Mutating a nanobody against an Acidothermus anti-sigma-factor antagonist

The target, an anti-sigma-factor antagonist from Acidothermus: MTTMTADSLGSVSTTVLADGIVVRLGGSLDAASLPELRAALLTERPEGRDDVLVDASRVTEVHERALAILVAAVSWAEQTGGRLQFAAMSPALAETARYFAVHDLLPLLPGPGGRAERAALTVAGDGC

The starting binder, a nanobody (VHH): QVQLVETGGGLVQAGGSLRLSCVASGGNVIIVTMGWFRQAPGKERDFVAGIGWKSGETYYQDSVKGRFTISRDNAKNTVYLQMNSLKPEDTAVYYCKADFISLDDEPYFVDVWGRGTLVTVSS

Structure prediction before any mutation:
């Protein structure tokens, strides 16, 4: 139960490149975001565009179901011969991924804006 | 539907060793973590050991560190618990637990427990 503003709304935008796509995520990724997330991340792609780069630097909140889609998208990209990587993650996304013990399942490119953390296995099991 | 099947329980003399196995099968899933819990008679179910499925990072309850080792075989969807230097207080039903993301319809987090395997350590 939170006050919603235009700045807090989840956003998903996609830029198509010659050999992949860039997906930019922002705001609060919740139940309202799921159709857009699935469409951007869990759909069949044209040949030669199997690589996905995700910029999640502006995500202010990520709900459980949205996080599950992000993890599923990494697996989906690998199954189709590509890969999905994060160019950046916000602290909110990183903290939630650690809470659910999926931080090691979300590949982060090395770089100044990136953050890689490992969560304790027991936290995820207990944090259901 | 994911199912977990534990094996390897039994009766062992204090100071002895046992190796528990848990095989995950079925379901369209991404395994996040697997681990072991135990429930001694008259007590609540307690965490024993866990392992991150992709990373291989391990966690242990303090009372079992140095004596128990968790490991996994990703190709066989199997987690193991090697229990050495067993003590009578290790007597319990040992449960395998897996946390995963179900890929049926919409992805979501879910966990599953095995039915348990009894370990009895005699003095």
């Amino acid at each position: 139960m939170t006050t919603m503003t235009a700045d807090s709304l989840g956003s998903v935008s996609t830029t198509v490149l010659a050999d992949g796509i860039v997906v930019r995520l922002g705001g609060s990724l919740d139940a309202a975001s799921l159709p857009e997330l699935r469409a951007a991340l869990l759909t069949e792609r044209p040949e030669g565009r199997d690589d996905v780069l995700v910029d999640a630097s502006r995500v202010t909140e990520v709900h459980e179901r949205a996080l599950a889609i992000l993890v599923a998208a990494v697996s989906w990209a690998e199954q189709t011969g590509g890969r999905l990587q994060f160019a950046a993650m916000s602290p909110a996304l990183a903290e939630t991924a650690r809470y659910f013990a999926v931080h090691d399942l979300l590949p982060l490119l090395p770089g100044p804006g990136g953050r890689a953390e490992r969560a304790a296995l027991t936290v995820a099991g207990d944090g259901c | 539907q994911v199912q977990l099947v534990e094996t390897g329980g039994g009766l062992v003399q204090a100071g002895g060793s046992l190796r528990l196995s848990c095989v995950a099968s079925g379901g369209n899933v991404i395994i996040v973590t697997m681990g072991w819990f135990r429930q001694a008679p008259g007590k609540e179910r307690d965490f024993v050991a866990g392992i991150g499925w992709k990373s291989g990072e391990t966690y242990y309850q303090d009372s079992v560190k140095g004596r128990f080792t968790i490991s996994r075989d990703n190709a066989k969807n199997t987690v193991y618990l090697q229990m050495n230097s067993l003590k009578p207080e290790d007597t319990a039903v040992y449960y395998c637990k897996a946390d995963f993301i179900s890929l049926d319809d919409e992805p979501y987090f879910v966990d599953v427990w095995g039915r348990g395997t009894l370990v009895t350590v005699s003095s």

The site was largely helical. Target residues L67, A68, I69, V71, A72, F100, A101, V102 and L105 offered a hydrophobic surface, accompanied by the charged R38, E64, R65 and D104. The binder met this surface with I30 and V32 of CDR1, K54 and S55 of CDR2, and I101 and residues 106 to 109 of CDR3. Numbering runs sequentially along each chain and follows no antibody scheme. All structures and effects described here were computed predictions, not measurements. Each mutant was made from, and compared with, the best design so far, called the baseline.

Mutant 1. L103Y seemed to hurt predicted binding. This CDR3 leucine had grazed target A72, whereas the tyrosine grazed target Q79. Trading a nonpolar neighbour for a polar one may have been unfavourable, though such faint contacts explained little. The baseline was kept.

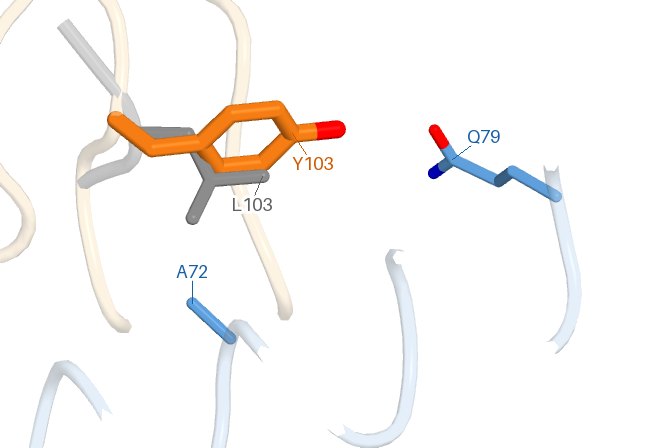
L103Y beside target A72 and Q79, with the old side chain gray, the new one orange and target residues blue. Here and below, any dashes link polar atoms that lie close in one sampled model; the text follows the consensus of the predictions, so the two can differ.

Mutant 2. When I30A was assessed, the binder was predicted to fall far short of the baseline. In CDR1, I30 had rested against target V71, A72 and S75, and the mutant could not be placed reliably on the target. Alanine was probably too short to cover this helical patch, and I30 was retained.

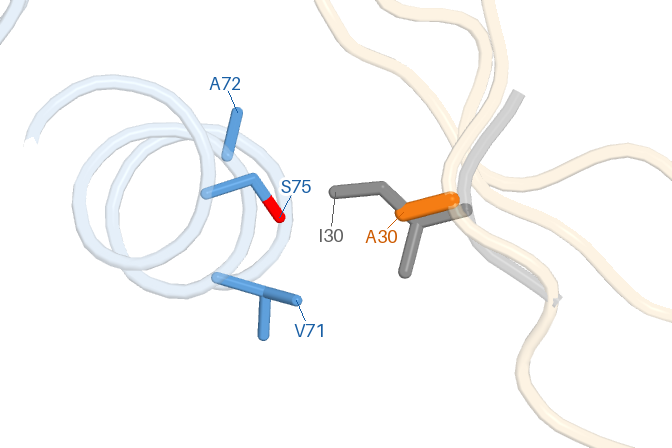
I30A with target V71, A72 and S75.

Mutant 3. Together, I30G and Y108D pushed predicted binding sharply downward. No dependable complex emerged, and both were dropped. Glycine removed the side chain that had covered target V71, A72 and S75, while aspartate replaced the CDR3 ring lying against target R65. An acid might suit that arginine, but its effect could not be separated from the truncation at binder position 30.

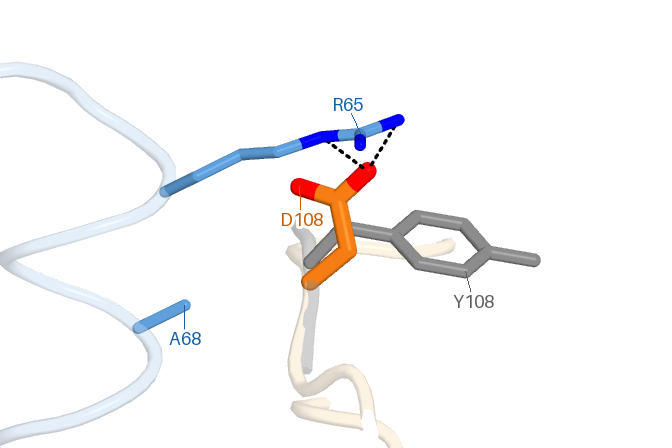
Y108D with target R65 and A68.

Mutant 4. The pair E106W and F109R appeared to do great harm to predicted binding. Binder E106 had formed a salt bridge with target R38, and binder F109 had nestled among target E64, L67, A68, F100 and V102. The mutant's position on the target was uncertain. Either losing the ion pair or bringing a charge into a mostly nonpolar pocket could have been responsible, and neither mutation was kept.

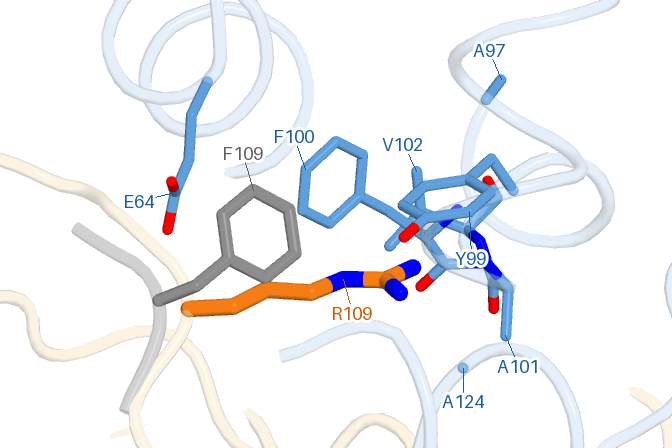
F109R, with the mutant laid onto the earlier design's pose, near target residues including E64, F100, A101 and V102.

Mutant 5. With G50S, Y59H and L103Y, the binder underperformed the baseline in the prediction. CDR2 positions 50 and 59 had no consistent target contact before or after. Binder Y103 exchanged leucine's light touch on target A72 for a hydrogen bond to target Q79, but the binder shifted and its S55 lost a hydrogen bond to target D104. The new bond apparently did not make up for the rearrangement, and the baseline stood.

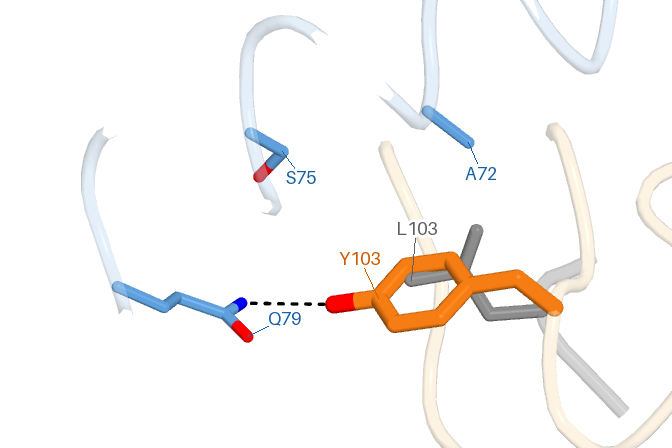
L103Y with target A72, S75 and Q79.

Mutant 6. I30Q and T33Y drove predicted binding steeply downward. Glutamine put a polar amide where isoleucine had packed against target V71, A72 and S75, and tyrosine added bulk where binder T33 had just reached target A101. Either CDR1 change might have spoiled the fit, but no trustworthy arrangement was available to show how. Both were discarded.

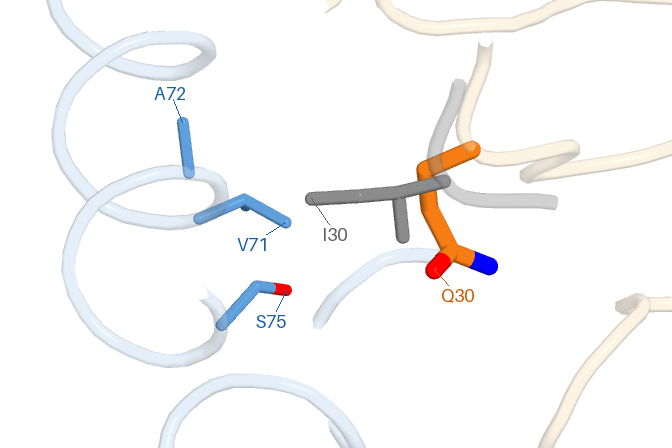
I30Q with target V71, A72 and S75.

Mutant 7. V110S seemed to help predicted binding. Neither valine nor serine at this CDR3 position held a steady contact with the target, so the contacts did not explain the gain. An indirect effect on the loop carrying the neighbouring F109 was one possibility. This mutant became the baseline.

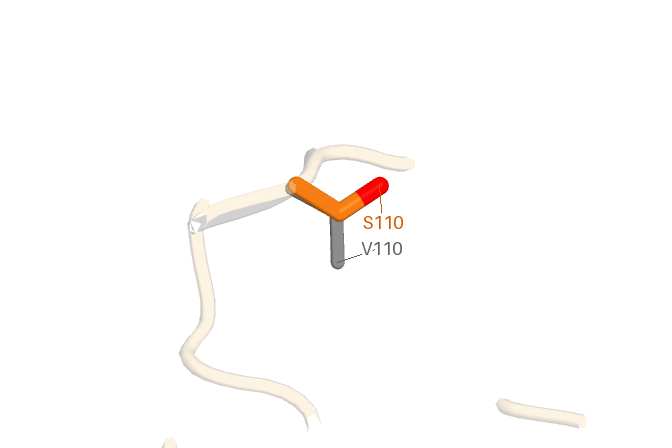
V110S, with no target residue near enough to be drawn.

Mutant 8. Carrying G52L and E106D, the binder was predicted to outperform the baseline. In CDR2, leucine lightly touched target A101, H103 and D104, where glycine had made no lasting contact. Binder E106 had only skimmed target L34, R38 and R65 in the current baseline, whereas the shorter aspartate formed a salt bridge with R38. Either gain may have outweighed the renewed approach of binder E57 to the similarly charged target D104. Both mutations were carried forward.

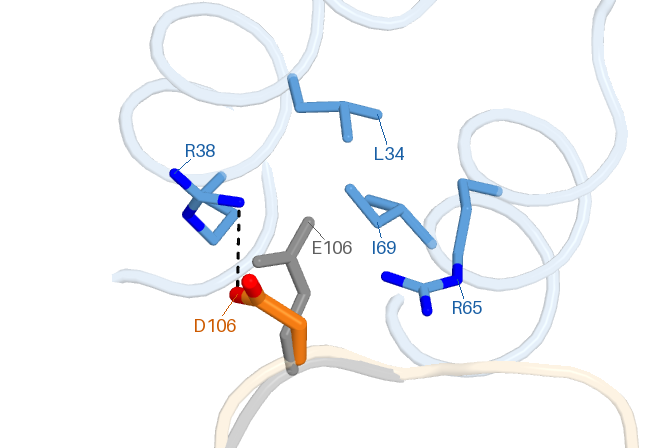
E106D with target L34, R38, R65 and I69.

Mutant 9. L52I, S55H and Y108R moved predicted binding downward. Binder I52 packed against target A101, and binder D106 gained a salt bridge to target R65. However, H55 lay against target D104 without serine's hydrogen bond, and R108 set a positive charge beside target R65. The lost bond and the repulsion plausibly outweighed the gains, and the baseline was unchanged.

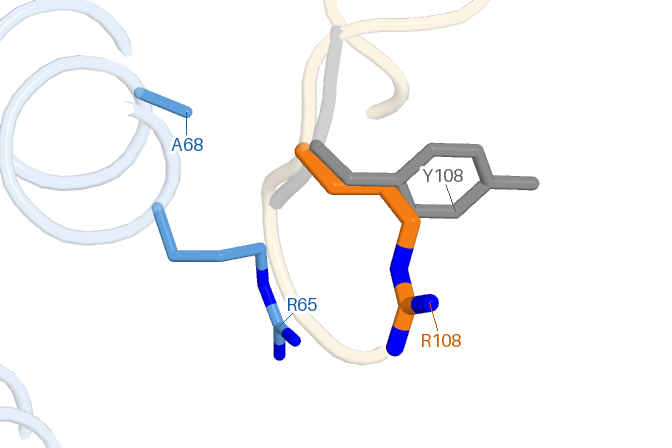
Y108R with target R65 and A68.

Mutant 10. The combination of I101L, L103I and D106Y seemed to hurt predicted binding severely. Binder L101 added target A72 to its contacts with A68 and V71, while position 103, which by now packed on A72, merely brushed target A72, S75 and Q79. Binder Y106 leaned on target L34, giving up the salt bridge to R38. Elsewhere, binder I30 lost target V71, and binder F109 lost target F100. The damage looked widespread, with no single mutation identifiable as its cause, and all three were dropped.

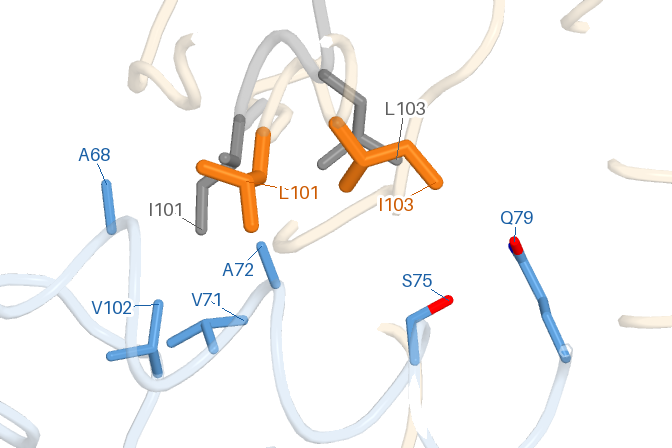
I101L and L103I with target residues including A68, V71, A72, S75 and Q79.

Mutant 11. With I30V and I101V, the binder was predicted to perform much like the baseline. Binder V30 kept target V71 and exchanged S75 for L105, which binder V32 now also reached. Binder V101 preserved the packing on target A68 and V71. Valine, branched and hydrophobic like isoleucine, appeared sufficient at both positions, but the baseline was not replaced.

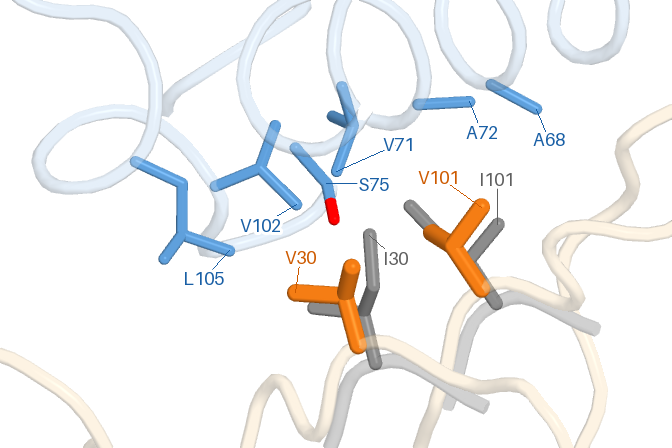
I30V and I101V with target residues including A68, V71, S75 and L105.

Mutant 12. F109R alone pushed predicted binding far downward. The arginine formed a salt bridge with target E64 and a hydrogen bond to the backbone of target F100, and packed against both residues. It lost phenylalanine's contacts with target L67, A68 and V102, however. The new polar bonds apparently could not replace a ring filling this hydrophobic pocket, and F109 stayed.

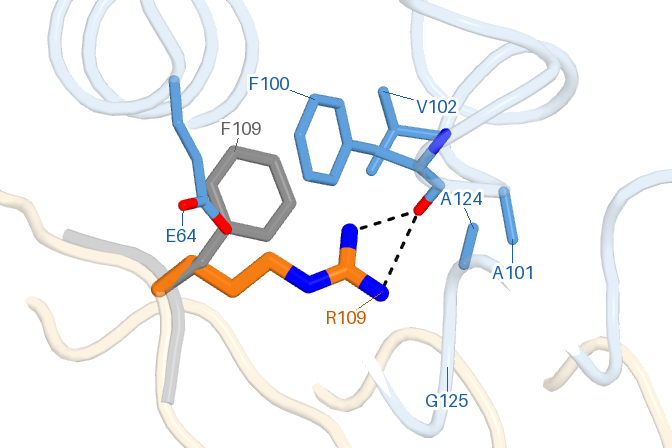
F109R, with the old binder laid onto the new pose, near target residues including E64, F100 and V102.

Mutant 13. L52Y and K54I appeared to weaken predicted binding greatly. Binder Y52 packed on target A101, and I54 kept lysine's contact with target L105 while adding D104. Binder E57 also no longer sat close to target D104. These seemingly favourable changes did not explain the loss, although removing a positive charge near an aspartate may have contributed. Neither mutation was adopted.

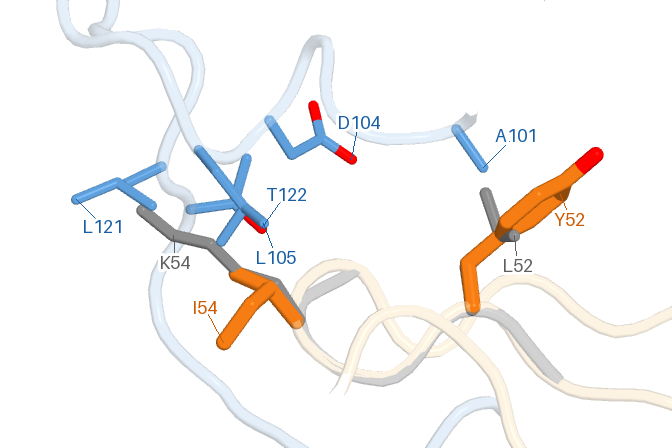
K54I and L52Y, with the old binder laid onto the new pose, near target residues including A101, D104 and L105.

Mutant 14. When K54N, S55H and F109H were assessed, predicted binding lay far below that of the baseline. The original residues had supplied packing on target L105, a hydrogen bond to target D104 and the ring in the hydrophobic pocket, respectively. The mutant found no convincing placement. A smaller, more polar ring probably suited the pocket poorly, but the CDR2 changes could also have mattered. The baseline remained.

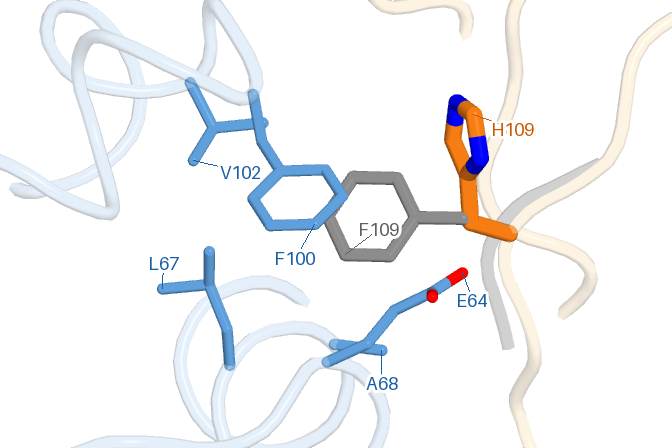
F109H, with the mutant laid onto the earlier design's pose, near target E64, L67, A68, F100 and V102.

Mutant 15. I30V, I101V and S102V pushed predicted binding upward. Binder V30 again met target V71 and L105, and binder V101 met target A68 and V71. Since those two mutations had been about neutral in mutant 11, the comparison pointed to S102V, at least in their company. This CDR3 position had no stable target contact before or after, so the benefit may have come through the shape of the loop. All three were kept.

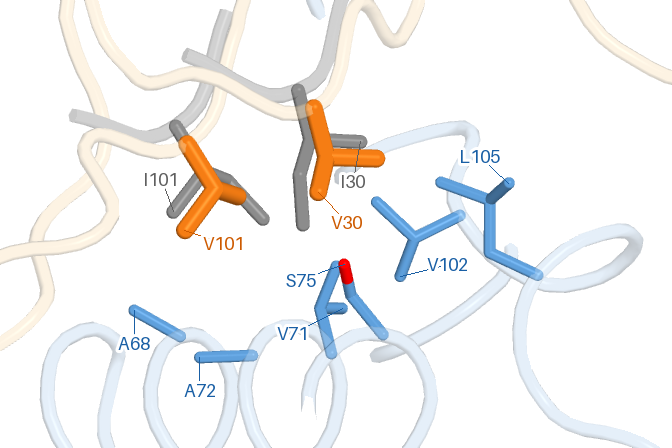
I30V and I101V with target A68, V71, A72, S75, V102 and L105.

Mutant 15 was the best design overall. It carried I30V, G52L, I101V, S102V, E106D and V110S, had a confidently modelled interface, and was predicted to bind far better than the starting nanobody.

Its sequence: QVQLVETGGGLVQAGGSLRLSCVASGGNVVIVTMGWFRQAPGKERDFVAGILWKSGETYYQDSVKGRFTISRDNAKNTVYLQMNSLKPEDTAVYYCKADFVVLDDDPYFSDVWGRGTLVTVSS

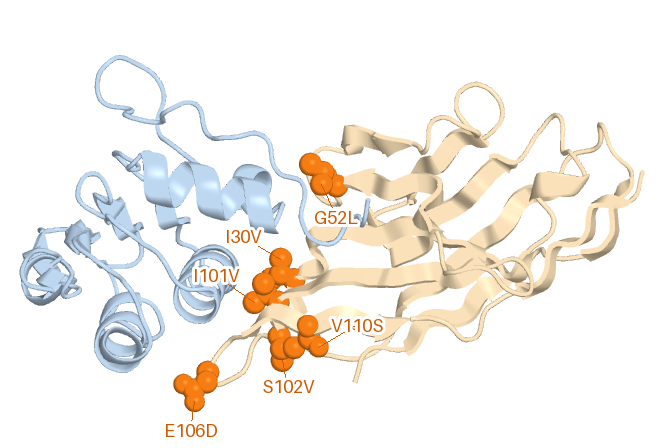
The whole final complex, with the target pale blue, the binder pale orange and side chains that differ from the start as orange spheres.

Against this target, the predictions favoured a hydrophobic core with a few polar partners around it. Binder position 109 did best as phenylalanine, packed among target E64, L67, A68, F100 and V102. Binder positions 30 and 101 accepted isoleucine or valine against target V71. Binder V32 and P107 were never varied, but V32 covered target A101 and V102, while P107 lay on target L42, A68, I69 and A72 and made a backbone hydrogen bond to R65. Around this core, the favoured binder paired D106 with target R38, S55 with target D104, K54 with target L105, L103 with target A72 and Y108 with target R65. Serine at binder position 110 and valine at 102 were favoured without steady contact.

The predictions most clearly disfavoured alanine at binder position 30, arginine at 109 and, less strongly, tyrosine at 103. Combined mutants also suggested avoiding glycine or a polar residue at 30, histidine at 109, a positive charge facing target R65, and loss of the polar bonds to target R38 and D104.